Designing a minibinder against a DUF5615 family PIN-like protein

The target is a DUF5615 family PIN-like protein from Cyanophyceae, or possibly one domain of it.

Target sequence: MLILLDENLLNKQLKQPFTERGYRVLNVYDLRWQGLKDREILERASSYPFDIFITADKNLPHQQNLSRYSIRVIVLNTRAT

Starting binder sequence: MKKKLSKKEKIKIYKKMIEFALLMVENPELFKKFIADGLDENSYVKVSPDYVELTPDENGEELTVEFYKKFKFLIEQ

The predicted pose of the binder on its target:
Amino acid sequence: MLILLDENLLNKQLKQPFTERGYRVLNVYDLRWQGLKDREILERASSYPFDIFITADKNLPHQQNLSRYSIRVIVLNTRAT
Amino acid sequence: MKKKLSKKEKIKIYKKMIEFALLMVENPELFKKFIADGLDENSYVKVSPDYVELTPDENGEELTVEFYKKFKFLIEQ
């Protein structure tokens, strides 16, 4: 299982839950994808392929047609900005 | 009104949410049952065909953490 963490989840400590379970995890910075639009990230992640994309952008499901991509998306909706 | 969390507090919350998300993807049939048995819009977990959304309670009521603990307990039986 290969997981991609979005730009809003770049802190290295966020990889710990994945590595503790023996999963492979990369963030957008590891791939040098920082600054890409959400559509481009979803396209590249689906083709890589990543299994799961995790983001803190609660607006992503409303801005993108996620049904076009095979990758599973998990949204971490924090009330803090 | 709007409370701004520190970077440390956000990281702590995100780690808990990620741990819960991993249990969901590791136990898909048990997660479906858990959702059907006890979750609604007030449970801070929203399931859609295309994505899953997790919402913690930032006021120190750790409702997402409570659901995490319940789900983890079910897995460990």

All structures and effects described here are predicted by models, and none has been checked by experiment.

What happens when the binder's first helix receives Lys10→Gln + Met17→Ala? The modelled interface deteriorates, and the starting design stays. Gln10 loses the hydrogen bond that lysine makes to the backbone of target Thr81, while Ala17 still touches target Leu76 but offers less surface. Either replacement could be responsible.

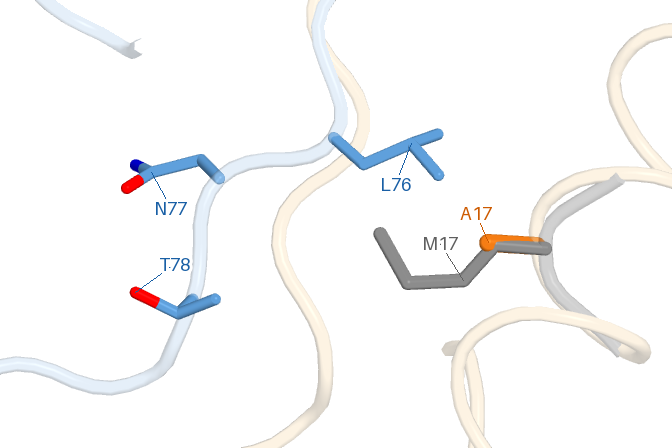
Met17→Ala near target Leu76, Asn77 and Thr78, with the old side chain gray, the new one orange and target residues blue. In every panel, a dashed line is a polar contact in that particular model; the discussion ignores those that don't recur across predictions.

What about Glu61→Leu, in the binder's third strand? Predicted affinity is about the same, and the replacement is not kept. Neither side chain has a steady contact with the target. Binder Lys10 loses its hydrogen bond here too, suggesting that this bond alone matters little.

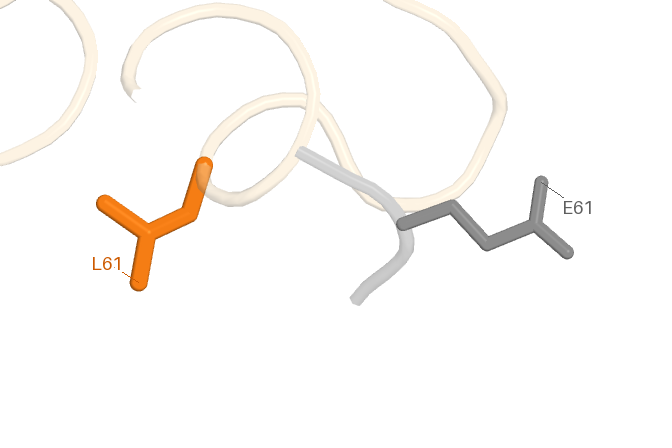
Glu61→Leu, with the old binder laid onto the new pose and no target residue close enough to draw.

How does Leu22→Phe + Tyr51→Ile fare? It is strongly disfavored by the calculation and is dropped. The mutant cannot be placed reliably on the target, so only the old contacts offer clues. Leu22 nestles among target Pro17, Phe18, Arg21 and Tyr23, and second-strand Tyr51 lies against target Pro61, Leu66 and Val73. The pair may crowd one site while underfilling the other.

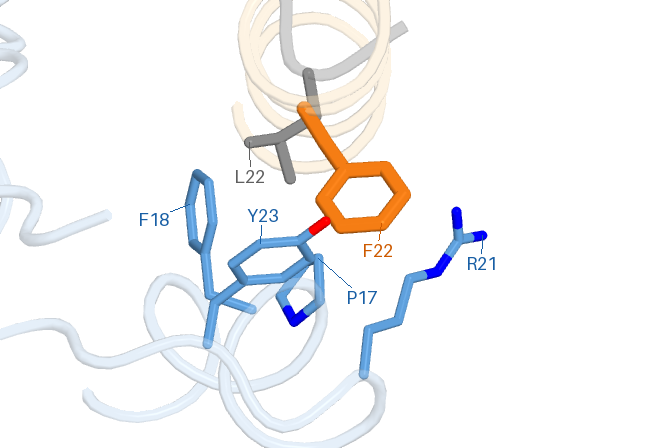
Leu22→Phe beside target Pro17, Phe18, Arg21 and Tyr23.

What follows from Ile11→Met + Leu23→Pro, both in the first helix? The predicted effect is negative, so neither is kept. Met11 retains isoleucine's contacts with target Asn11, Gln13 and Leu14, while position 23 loses a glancing contact with target Arg21. Proline lacks the backbone NH that a helix uses, and distortion might explain why binder Tyr14 leaves target Leu9 and Leu14, although methionine could contribute.

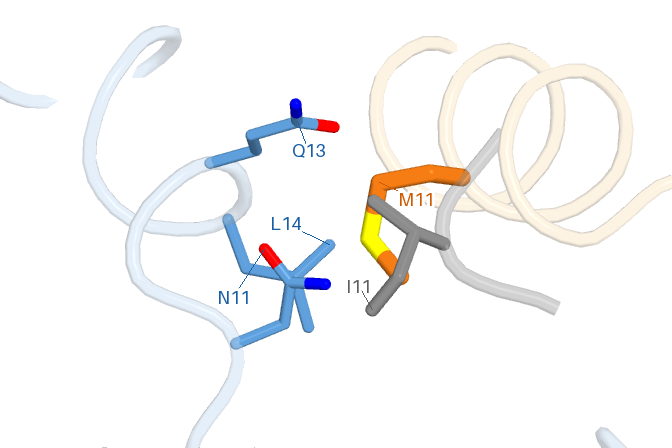
Ile11→Met beside target Asn11, Gln13 and Leu14.

What does Met17→Gln do on its own? The modelled interface improves, making this the best design so far. Like methionine, glutamine rests against target Leu76, but its amide also forms a hydrogen bond to the backbone of target Asn77. A polar tip probably suits this spot, where a hydrophobic side chain adjoins exposed loop backbone.

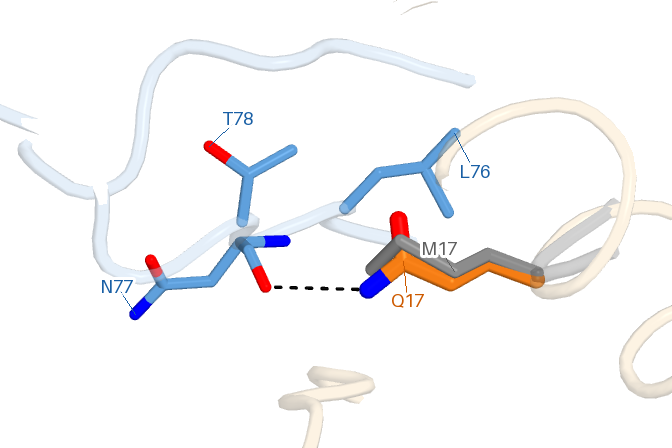
Met17→Gln beside target Leu76, Asn77 and Thr78.

From there, where does Gln17→Leu + Leu54→Ile lead? Predicted affinity decreases, and both are discarded. Leu17 still meets target Leu76, but its side chain cannot form a hydrogen bond. In the second strand, Ile54 preserves the contact with target Ile74 and the backbone pairing with target Val75 and Asn77. Lost polarity at position 17 is a plausible cause, though it is not isolated.

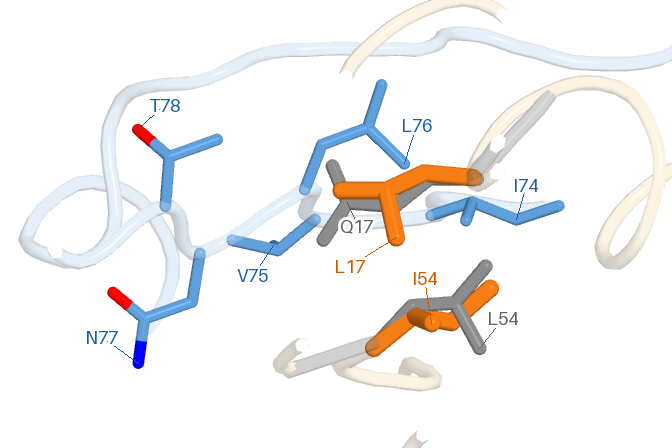
Gln17→Leu + Leu54→Ile along target residues Ile74 to Thr78.

How does the design respond to Tyr14→Phe + Asp50→Asn? The calculation disfavors the pair, which is set aside. First-helix Phe14 touches the same target residues as tyrosine: Leu9, Leu14, Ala56, Leu76 and Thr78. Loop residue Asn50 stays against target Leu66 and Ser67 and adds a backbone hydrogen bond with target Val73. Binder Leu54 loses touch with target Ile74, but the contacts give no clear explanation.

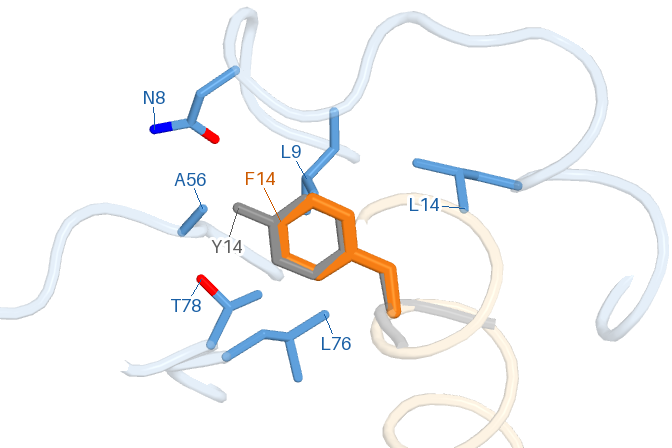
Tyr14→Phe among target Leu9, Leu14, Ala56, Leu76 and Thr78.

What should we expect from Glu19→Asp + Glu53→Arg? The modelled interface deteriorates, and neither is retained. On the first helix, Asp19 trades contact with target Pro17 for a salt bridge to target Arg21. On the second strand, Arg53 bonds to the backbone of target Lys58 instead of to target Asn77. These gains may fail to offset the losses, which include binder Ile18's contact with target Leu76.

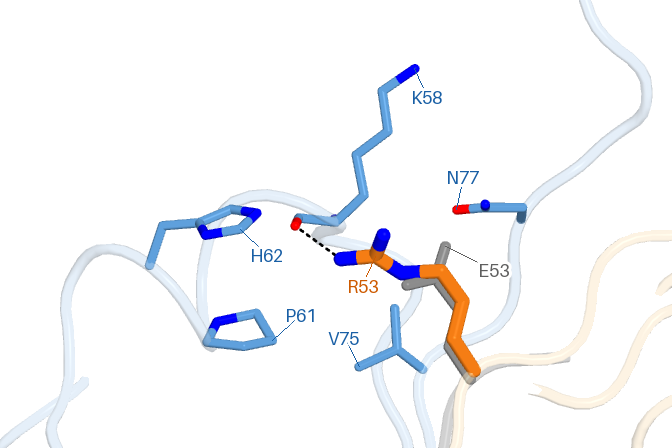
Glu53→Arg near target Lys58, Val75 and Asn77.

What does Glu61→Leu do now that Gln17 is present? The predicted effect is again neutral, and glutamate stays. With either side chain, this strand position makes no lasting contact with the target.

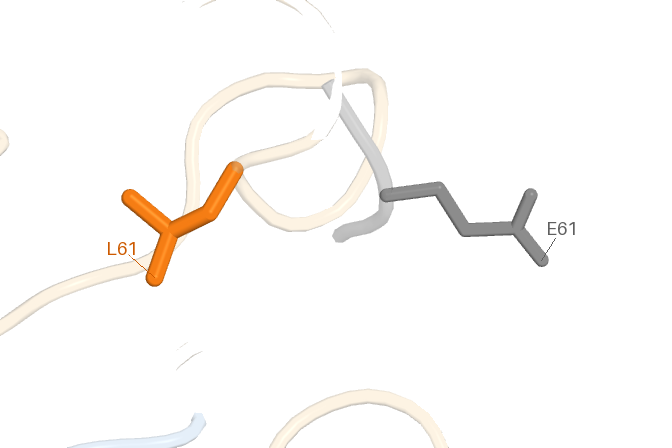
Glu61→Leu, with the old binder overlaid on the new pose and no target residue within drawing range.

And Ala21→Met, in the first helix? Predicted affinity decreases, so alanine remains. Alanine touches target Ile74, whereas methionine also reaches target Phe18 and Ile54, and binder Met24 loses its own contact with target Ile74. The longer side chain may wedge apart surfaces that already fit closely.

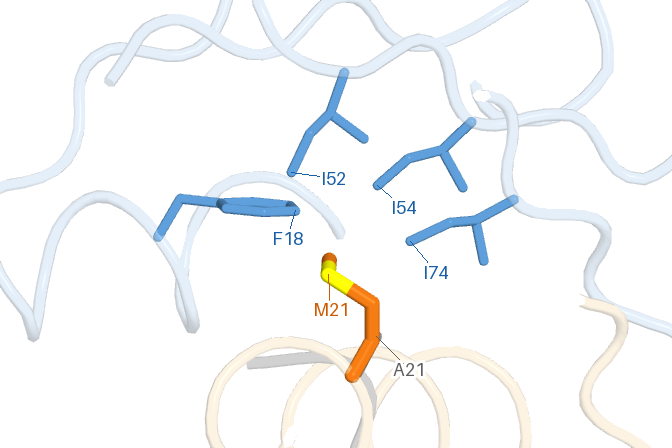
Ala21→Met among target Phe18, Ile52, Ile54 and Ile74.

What comes of Pro56→Ile + Asp57→Ile, in the second strand? The mutant is favored by the calculation and becomes the best design so far. Pro56 lies against target Thr78 and Arg79, and Asp57 grazes the latter, yet neither isoleucine makes a steady target contact. Instead the pose shifts, and third-strand Thr64 and Glu66 form backbone hydrogen bonds with target Asn77 and Val75, previously the second strand's partners. Isoleucine suits strands better than proline or aspartate does, so the benefit may come from a reorganized sheet.

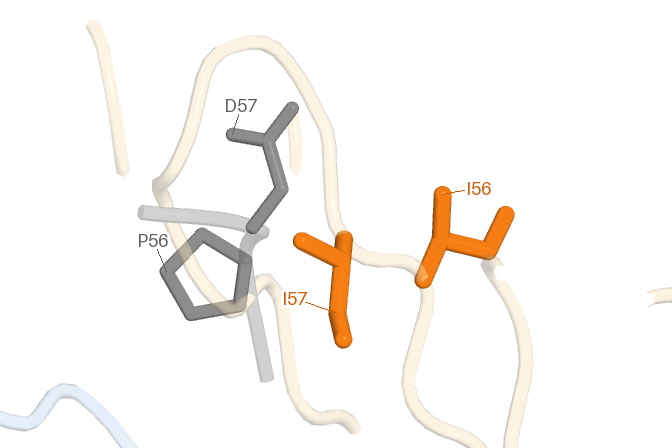
Pro56→Ile + Asp57→Ile, with the old binder laid onto the new pose and no target residue near enough to show.

In this arrangement, what is the effect of Glu26→Gln + Glu66→Ala? Predicted affinity holds roughly steady, and the pair is not adopted. First-helix Gln26 gives up the salt bridge to target Arg21 but keeps the hydrogen bond to target Tyr23. Ala66 loses side-chain contacts with target Val75 and Asn77, while its backbone pairing survives. Both negative charges therefore seem dispensable.

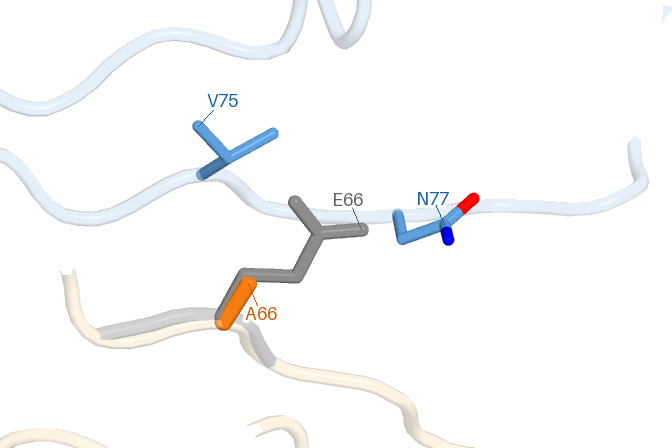
Glu66→Ala beside target Val75 and Asn77.

How about Ile18→Met + Glu66→Gln? The calculation has no clear preference, so the design stays as it is. First-helix Met18 keeps contact with target Leu14, Pro17, Phe18 and Leu76 and extends to target Leu5 and Leu9. Gln66 retains only the backbone pairing with target Val75. The hydrophobic pocket appears to accept either side chain, although opposing effects could cancel.

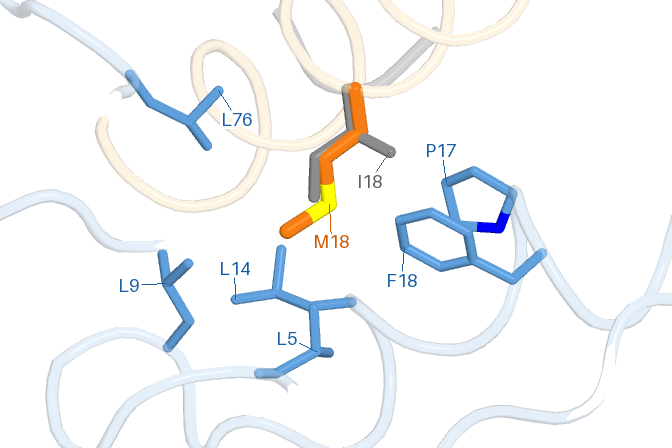
Ile18→Met among target Leu5, Leu9, Leu14, Pro17, Phe18 and Leu76.

What happens with Gln17→His? The modelled interface is about as good as before, and glutamine is retained. Histidine leans on target Leu76 and Thr78 without the hydrogen bond to target Asn77. That particular bond seems unnecessary when another polar side chain fills the space.

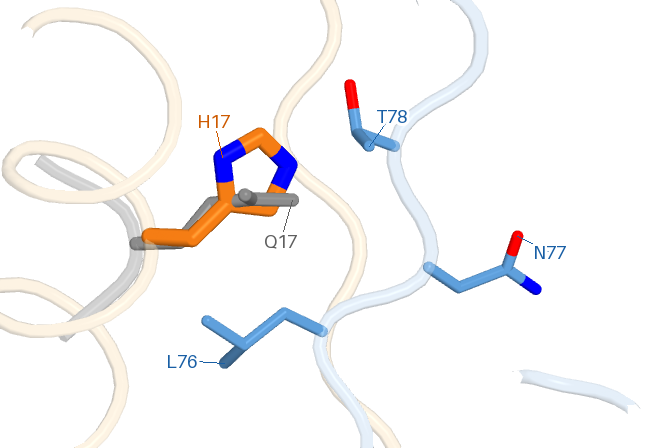
Gln17→His beside target Leu76, Asn77 and Thr78.

What does Phe67→Leu + Phe71→Ile bring? Predicted affinity decreases sharply, and both phenylalanines stay. Third-strand Leu67 still touches target Ile74, and third-helix Ile71 holds on to target Arg72 and Ile74 but loses target Ile52 and Val73. Binder Leu22 and Val25 also part from target Tyr23 and Met1, respectively. The rings may both cover this patch and brace the first helix, though their roles cannot be separated here.

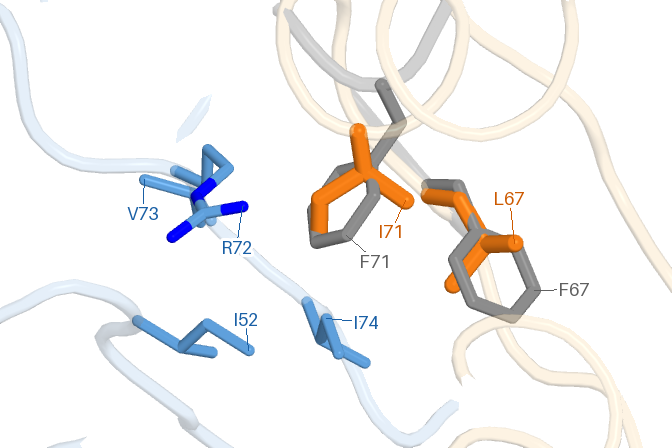
Phe67→Leu + Phe71→Ile near target Ile52, Arg72, Val73 and Ile74.

What of Lys3→Gln, in the binder's opening loop? The predicted effect is negligible, and lysine remains. It only brushes target Thr81, and glutamine makes no steady contact, so little seems to be at stake.

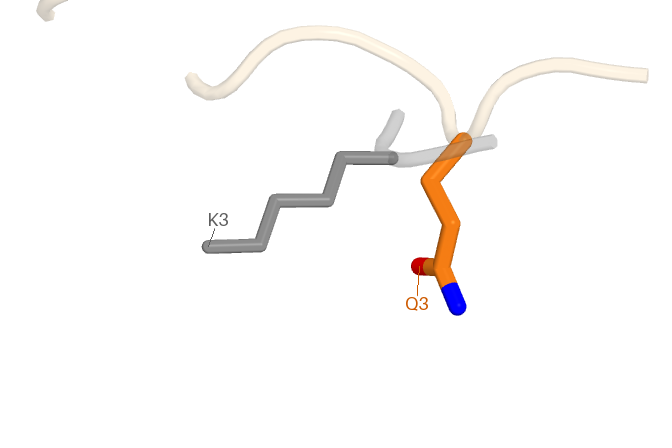
Lys3→Gln, with no target residue close enough to draw.

How does Lys70→Tyr + Lys72→Glu, in the third helix, turn out? The modelled interface improves, and both replacements are kept. Position 70 gives up its contacts with target Ser70 and Arg72, while position 72, previously unengaged, now meets that arginine. Binder Lys69 gains hydrogen bonds to the backbone of target Tyr69 and Ile71, and binder Phe73 takes over from Phe71 against target Ile74. Less positive charge near the arginine may help, although no salt bridge to it appears and neither replacement is tested alone.

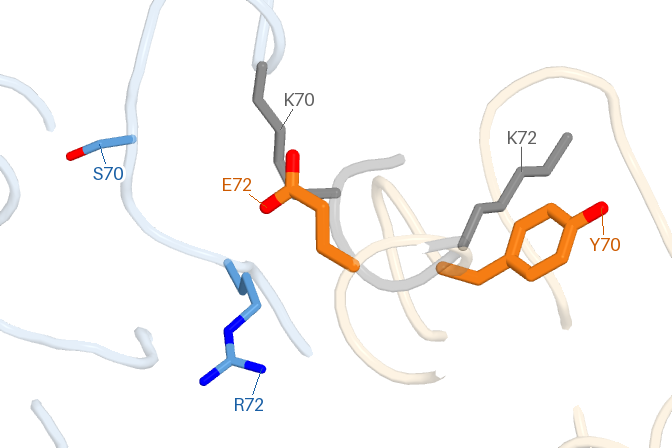
Lys70→Tyr + Lys72→Glu near target Ser70 and Arg72, with the old binder laid onto the new pose.

This mutant is the best design overall, carrying Met17→Gln + Pro56→Ile + Asp57→Ile + Lys70→Tyr + Lys72→Glu. The calculation strongly favors it over the start and models its interface with confidence.

Final binder sequence: MKKKLSKKEKIKIYKKQIEFALLMVENPELFKKFIADGLDENSYVKVSPDYVELTIIENGEELTVEFYKYFEFLIEQ

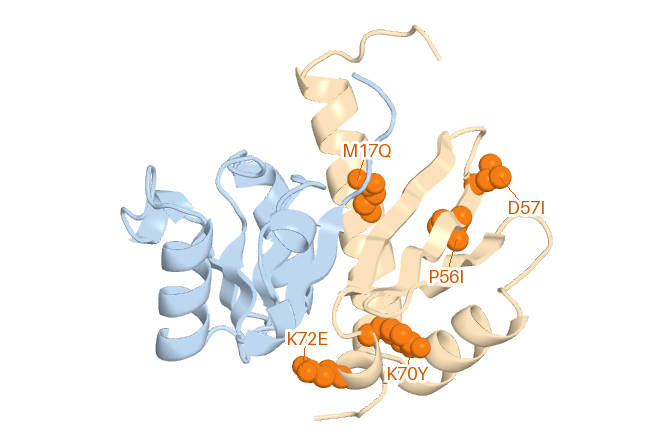
The whole final complex, with the target pale blue, the binder pale orange and side chains that differ from the start as orange spheres.

What, then, does this target want from a binder? The predictions favor a helix with a largely hydrophobic face, where Ile11, Tyr14, Ile18, Leu22 and Val25 cover the target surface around Leu14, Pro17, Phe18, Ile52 and Leu76. Binder position 21 does better with small alanine than with methionine, and position 17 suits a polar residue that still reaches target Leu76, such as glutamine or histidine.

Beside the helix, they favor a strand whose Thr64, Glu66 and Tyr68 pair through their backbones with target Asn77, Val75 and Val73, a pairing of the third strand that emerges with isoleucines at binder positions 56 and 57. The preferred design also sets aromatic Phe67 and Phe73 against target Ile74, and has tyrosine and glutamate in place of lysines at positions 70 and 72.

The predictions argue against bulk at position 21 and against shrinking Phe67 and Phe71 together. Paired mutants also caution against proline within the first helix, enlarging Leu22 while shrinking Tyr51, and assuming that an extra salt bridge or hydrogen bond will raise predicted affinity.